Student: The target is a bacterial DUF503 domain-containing protein.

Target sequence: MTIGLLQVEMLLLETRSLKDKRSVLSRIKNLIRKKFNVAVAELKYGDQWGRTLLGITTLGNDSKIVHQTLGRAEELLEEQIGIQIISRKVELF

Starting minibinder: MSEEERELERLKRAVRRAADRNLPRSLREKAREAVEQARSLEKVRALQAFVHIYVEAQAEEEAESQ

Co-folded model of the target and the binder:
Amino acid sequence: MTIGLLQVEMLLLETRSLKDKRSVLSRIKNLIRKKFNVAVAELKYGDQWGRTLLGITTLGNDSKIVHQTLGRAEELLEEQIGIQIISRKVELF
Amino acid sequence: MSEEERELERLKRAVRRAADRNLPRSLREKAREAVEQARSLEKVRALQAFVHIYVEAQAEEEAESQ
């Protein structure tokens, strides 16, 4: 069994309040969960409305599939209008 | 032991306790092994993040089933 963790730091370019941030993140998290068998949570910057560190994790028996799933989740994030990925890191356990 | 090594051991203990409290039995052994093998603060912080995400996902699933 392999545990995969993707951490993606993003700027939220169109948010103007913490309420806006919560709405945008809810939409993004729902999109990712719909497409991929992953769990998603905000890990950092909850008190800032223009920035987030999003954590995405998945489990599997094949580490190549785990890594591919996280890569596809990152690609979906890159496609979203109004966000800019500024760093990313993948860990497998 | 250096300051960094002391901080690493403190964080490992915290993450082990969080994993034992919050993960199902099937994941606890994998989590303990990963914490034991970690050699940097960065790696242990990643494991802490995994536990956090898992707990949040479990809470969401339980809310939906009620």

All structures and outcomes here are computed predictions, none confirmed by experiment.

What effect is the binder swap E42D expected to have on binding?

Tutor: Essentially none is expected, so the parent sequence stays. Binder Glu42, in helix 3, rests against target Lys89 and forms a salt bridge with it, while lying near the like charge of target Glu91. The shorter aspartate keeps the bridge but loses both the packing and the unfavorable neighbor, which may cancel out.

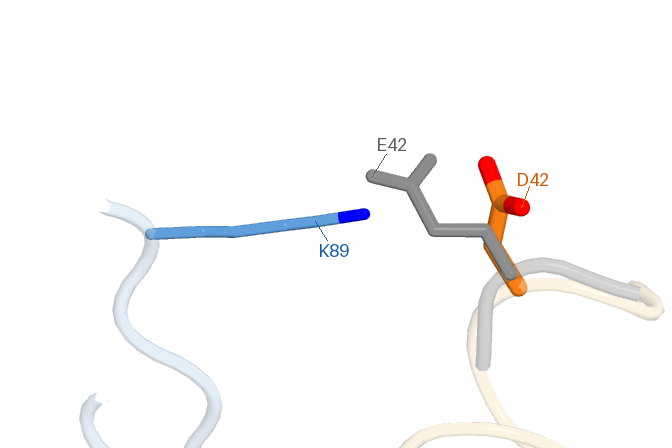
E42D beside target Lys89, with the old side chain gray, the new one orange and the target's residues blue. The close-ups each come from a single predicted structure, whose polar contacts are dashed; the discussion ignores those that don't recur across predictions.

Student: How should I53H rank against the parent sequence?

Tutor: Far below it in predicted binding, so it is dropped. Binder Ile53, in helix 3, lies on the target's strands among Ala39, Val40, Ala41, Leu43, Gly55 and Thr57. The variant cannot be placed reliably on the target. A polar, flat ring probably fits this largely nonpolar patch poorly.

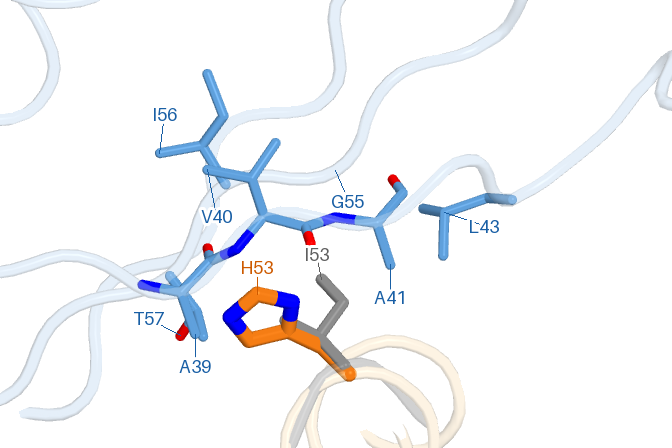
I53H laid onto the earlier pose, with target Ala39, Val40, Ala41, Leu43, Gly55, Ile56 and Thr57.

Student: In which direction does L27I/I53S push binding?

Tutor: Downward, in the prediction, and neither swap is kept. Binder Leu27, in helix 2, touches target Met1 and Leu59, whereas isoleucine reaches only Leu59. Ser53 retains just target Ala39 from the whole patch, and binder Ala49 and His52 lose target Leu43. Lost nonpolar packing is a likely cause, though the two swaps cannot be separated.

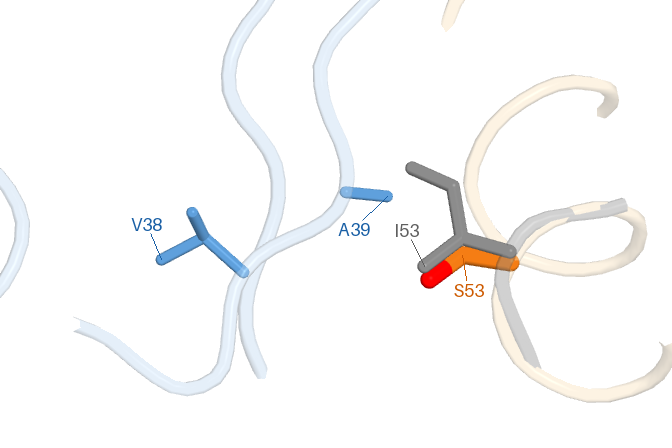
I53S with target Val38 and Ala39, the old binder laid onto the new pose.

Student: What is the expected effect of H52Y?

Tutor: It is expected to enhance binding, and this variant becomes the parent sequence. Both histidine and tyrosine lean from helix 3 onto target Leu43. The partner is unchanged, but the larger, more hydrophobic ring may cover the leucine better.

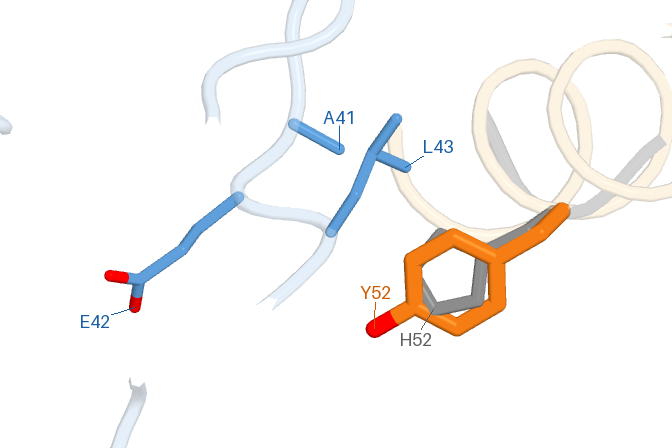
H52Y with target Ala41, Glu42 and Leu43.

Student: Where does A49I rank against this new parent sequence?

Tutor: Below it in predicted binding, so Ala49 stays. In helix 3, the alanine meets target Leu43, and isoleucine adds target Leu5. Elsewhere, however, binder Ala34 loses target Phe93, and binder Lys43 loses its salt bridge to target Glu91. The extra bulk may nudge the binder out of position, costing more than the new contact brings.

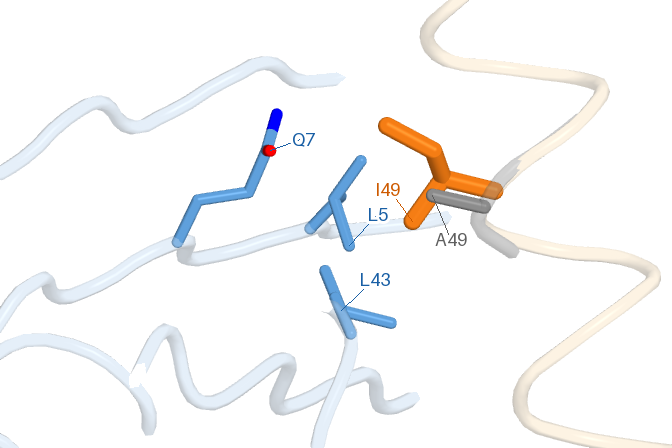
A49I with target Leu5, Gln7 and Leu43.

Student: Which way does K43R move binding?

Tutor: Upward, as modelled, and Arg43 joins the parent sequence. The binder's lysine, in helix 3, pairs with target Glu91 and lies against target Phe93. Arginine does both and adds a hydrogen bond to the backbone of target Leu92. Its broad guanidinium group can serve several acceptors at once, which plausibly explains the gain.

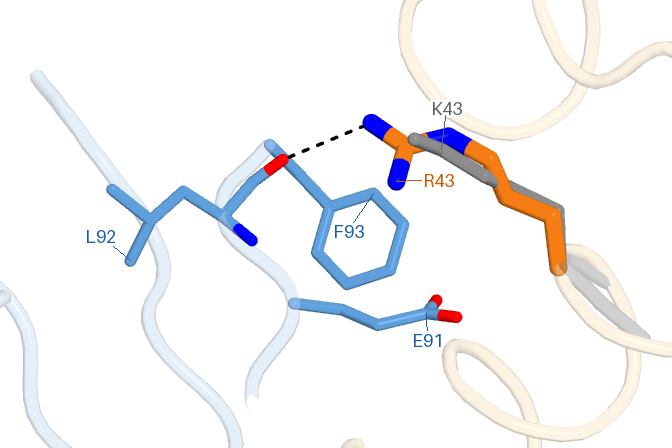
K43R with target Glu91, Leu92 and Phe93.

Student: What should I expect from A34Q?

Tutor: No real change in predicted binding, so Ala34 remains. This helix 2 residue touches target Phe93 as either alanine or glutamine. There seems to be room for a longer side chain, but the amide finds no new partner.

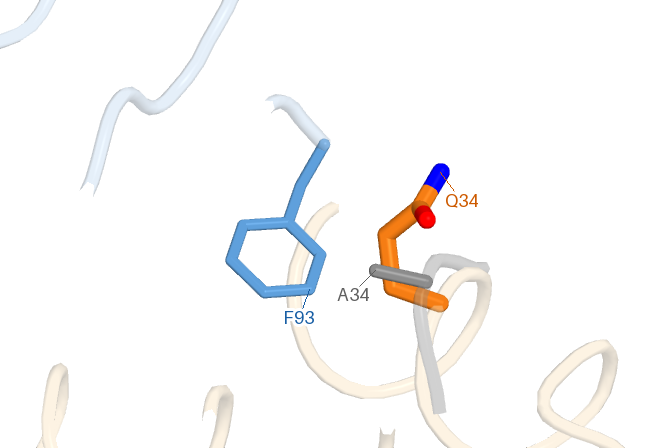
A34Q with target Phe93.

Student: How does E42Q/A46T compare with the parent sequence?

Tutor: Its predicted binding falls far below, and the pair is discarded. Neutral Gln42 gives up the salt bridge and only grazes target Lys89. Binder Ala46, in helix 3, sits against target Glu91 and Phe93; threonine keeps both, reaches target Leu5 and hydrogen-bonds to Glu91. The missing charge pair, crowding at position 46, or both could outweigh those additions.

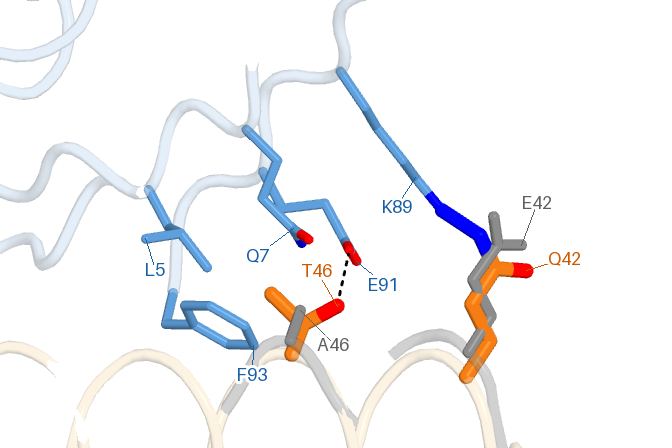
E42Q/A46T with target Leu5, Gln7, Lys89, Glu91 and Phe93.

Student: In which direction does A34E/L47A take binding?

Tutor: Sharply downward in the prediction, so the parent sequence stands. Glu34 still touches target Phe93, but trimming binder Leu47 in helix 3 to alanine nearly removes its contact with that ring. Binder Arg43 loses its salt bridge, Glu42 its packing on target Lys89, and Leu27 its contact with target Met1, although binder Tyr54 gains target Ala39 and Thr57. Uncovering Phe93 may be costly, but the added negative charge could also contribute.

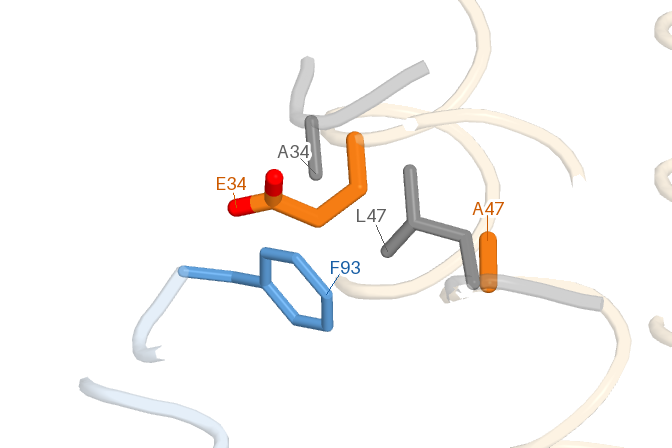
A34E/L47A with target Phe93.

Student: What is E29A expected to do to binding?

Tutor: It is expected to have no appreciable effect and is not carried forward. Binder position 29, in helix 2, makes no lasting contact with the target as glutamate or alanine, which probably explains the indifference.

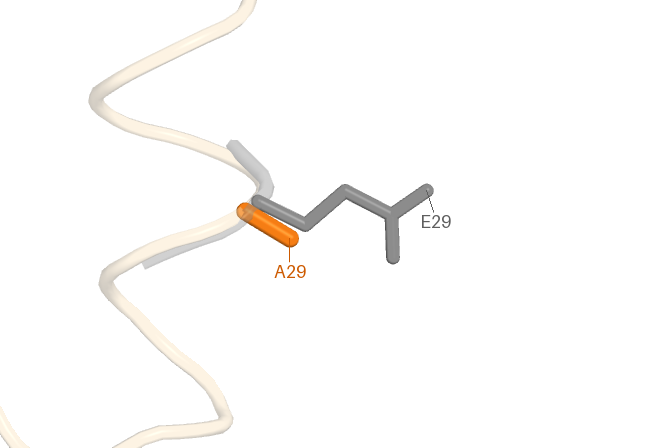
E29A, with no target residue close enough to be drawn.

Student: How should L27F be ranked?

Tutor: Far below the parent sequence in modelled binding, so Leu27 stays. The leucine nestles against target Met1 and Leu59, while phenylalanine finds no stable partner and the binder shifts. Binder Lys30 loses target Ile3 and its hydrogen bond to the Met1 backbone, and binder Ala34 leaves target Phe93. Binder Glu42 now meets Phe93, and Arg43 bonds to the backbones of target Met1 and Phe93. The rigid ring is probably too large for the leucine's place.

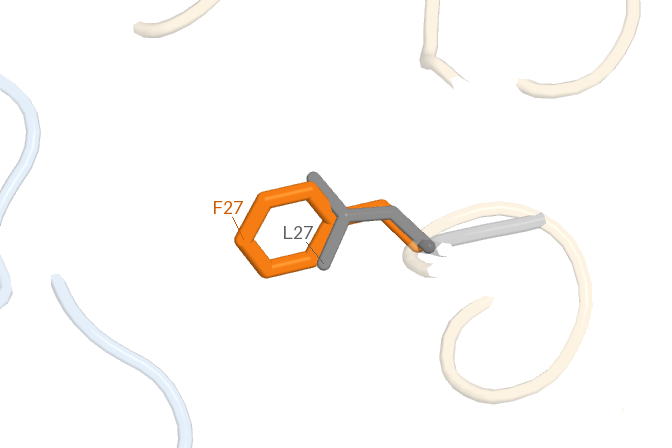
L27F, the old binder laid onto the new pose, with no target residue close enough to be drawn.

Student: Which way does L41V push binding?

Tutor: Nowhere much; predicted binding stays put, as does the parent sequence. Binder position 41 belongs to helix 3, which supplies much of the interface, but neither leucine nor valine consistently reaches the target from there.

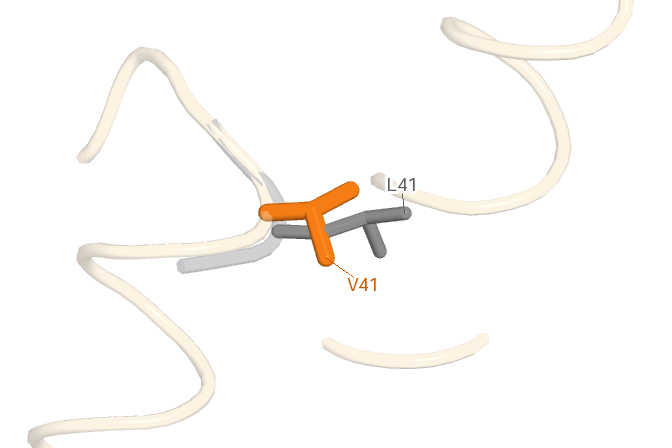
L41V, with no target residue near enough to be shown.

Student: What effect should E42L/L47I have?

Tutor: It is expected to diminish binding greatly, and neither swap is kept. No dependable pose emerges, so the new contacts are unknown. Leucine cannot replace binder Glu42's salt bridge to target Lys89, and isoleucine, branched nearer the backbone, may fit target Phe93 less well than Leu47 does. This step cannot tell us which matters more.

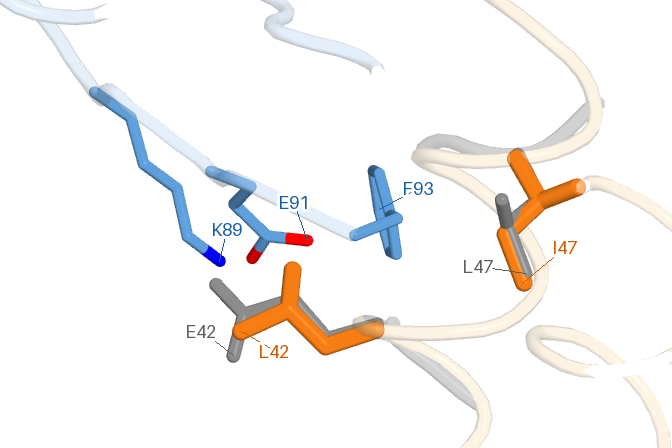
E42L/L47I laid onto the earlier pose, with target Lys89, Glu91 and Phe93.

Student: Where does Y52F stand against the parent sequence?

Tutor: About level in predicted binding, so Tyr52 is retained. Both rings rest on target Leu43. The hydroxyl appears dispensable, suggesting that tyrosine's advantage over histidine comes from its six-membered carbon ring.

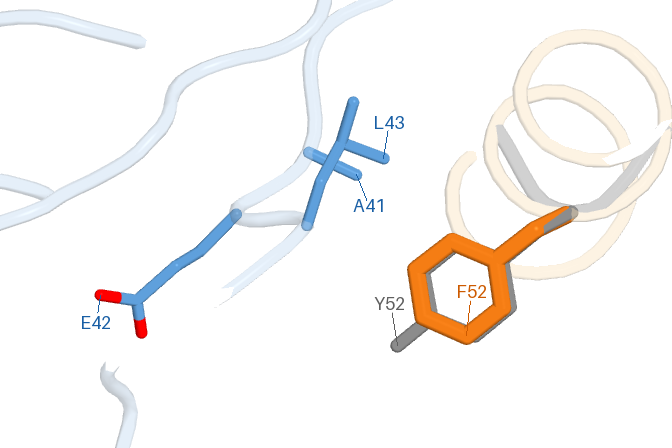
Y52F with target Ala41, Glu42 and Leu43.

Student: In which direction does R43D/Y52R send binding?

Tutor: Steeply downward, by prediction, and the pair is dropped. Binder Asp43 loses arginine's contacts with target Glu91, Leu92 and Phe93, and puts a negative charge beside Glu91. Binder Arg52 still touches target Leu43 and adds hydrogen bonds to the backbones of target Glu42 and Leu43, while binder Leu27 loses target Met1. Turning attraction into repulsion is a plausible cause, though replacing the aromatic ring may hurt too.

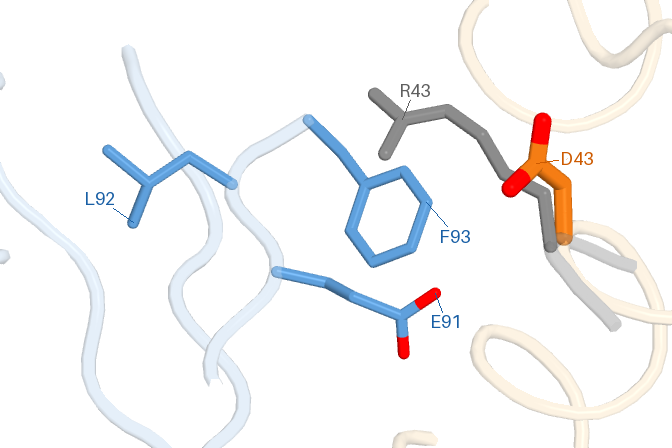
R43D with target Glu91, Leu92 and Phe93.

Student: What is the expected effect of R28M/A46G?

Tutor: It is expected to enhance binding, and both swaps enter the parent sequence. Binder position 28, in helix 2, has no persistent target contact before or after. Where Ala46 presses on target Glu91 and Phe93, glycine only brushes them and Leu5. Binder Leu27 gains target Ile3, and binder Glu42 is no longer close to Glu91's like charge. Removing the methyl group may let the binder settle better, but neither swap is tested alone.

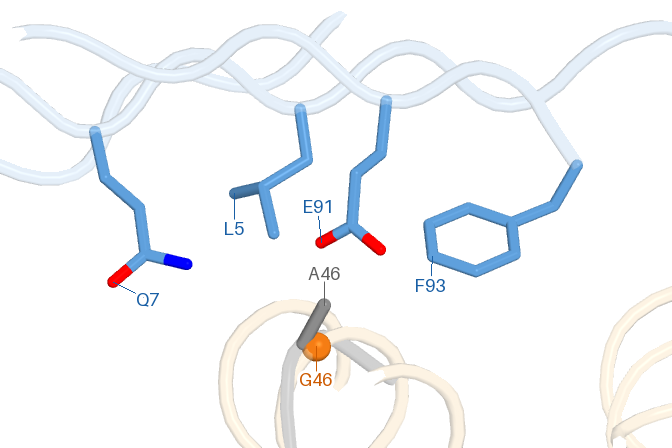
A46G with target Leu5, Gln7, Glu91 and Phe93.

Student: How does G46K/Y52H rank against that parent sequence?

Tutor: Far below it in predicted binding, so Gly46 and Tyr52 stay. The variant has no trustworthy pose from which to read contacts. A long lysine may not fit where glycine skims target Leu5, Glu91 and Phe93, and histidine reverses the earlier favorable swap beside target Leu43. Both could contribute.

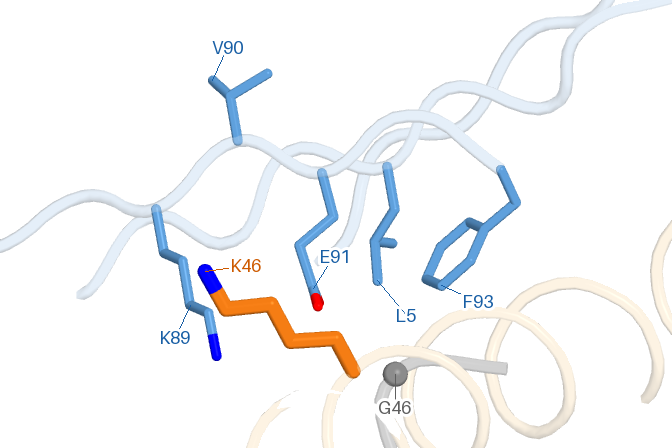
G46K laid onto the earlier pose, with target Leu5, Lys89, Val90, Glu91 and Phe93.

Student: Which way does K30H move binding?

Tutor: Predicted binding hardly moves, and Lys30 is kept. From helix 2, the lysine lies against target Met1 and Ile3 and hydrogen-bonds to the backbones of target Met1 and Phe93. Histidine preserves the packing and the Phe93 bond, which seems sufficient even though the Met1 bond goes and binder Leu27 also loses Met1.

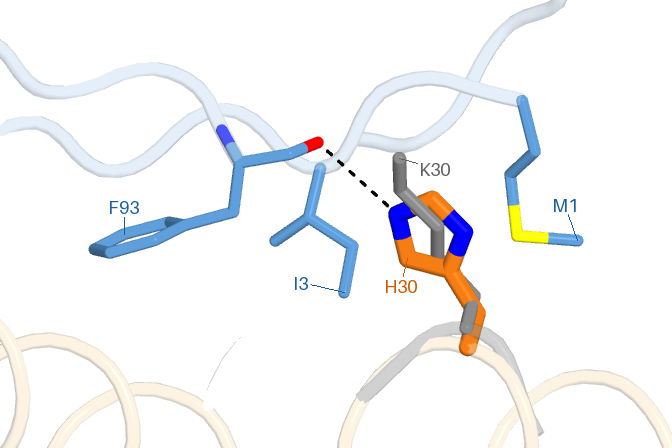
K30H with target Met1, Ile3 and Phe93.

Student: Which design comes out best overall?

Tutor: The one carrying R28M/K43R/A46G/H52Y. It is predicted to bind far better than the starting design, with a confidently modelled interface.

Final sequence: MSEEERELERLKRAVRRAADRNLPRSLMEKAREAVEQARSLERVRGLQAFVYIYVEAQAEEEAESQ

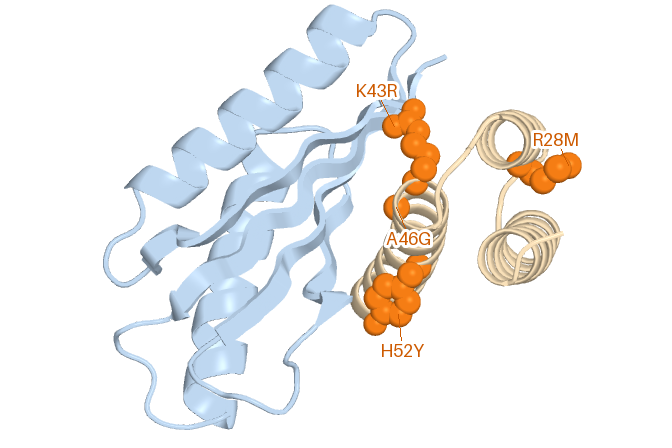
The whole final complex, with the target pale blue, the binder pale orange and the side chains that differ from the start as orange spheres.

Student: What does this target want from a binder?

Tutor: The predictions favor well-fitted nonpolar side chains across its strands. Binder Ile53 covers the patch around target Ala39 and Ala41, tyrosine or phenylalanine at 52 covers target Leu43, and Leu27 fits against target Met1, Ile3 and Leu59. Binder Leu47 and Ala34 meet target Phe93. Binder Phe50 lies on target Ile3, Thr57 and Leu59, though no step tests it.

Around that core, they favor complementary charges and backbone hydrogen bonds: arginine at binder 43 for target Glu91 and Leu92, an acidic residue at 42 for target Lys89, and lysine or histidine at 30 for the target's Phe93 backbone. Binder Glu60 pairs with target Lys29 and Arg33, and binder Glu56 touches target Ala41, both untested. Position 46 seems to suit a very small residue, although that evidence comes entirely from paired swaps.

They disfavor histidine at binder 53, phenylalanine at 27 and isoleucine at 49. Paired swaps also caution against serine at 53, removing the charge at 42, reversing it at 43, enlarging 46 or replacing Leu47. An added contact is a poor guide by itself, since it can come at the expense of those already in place.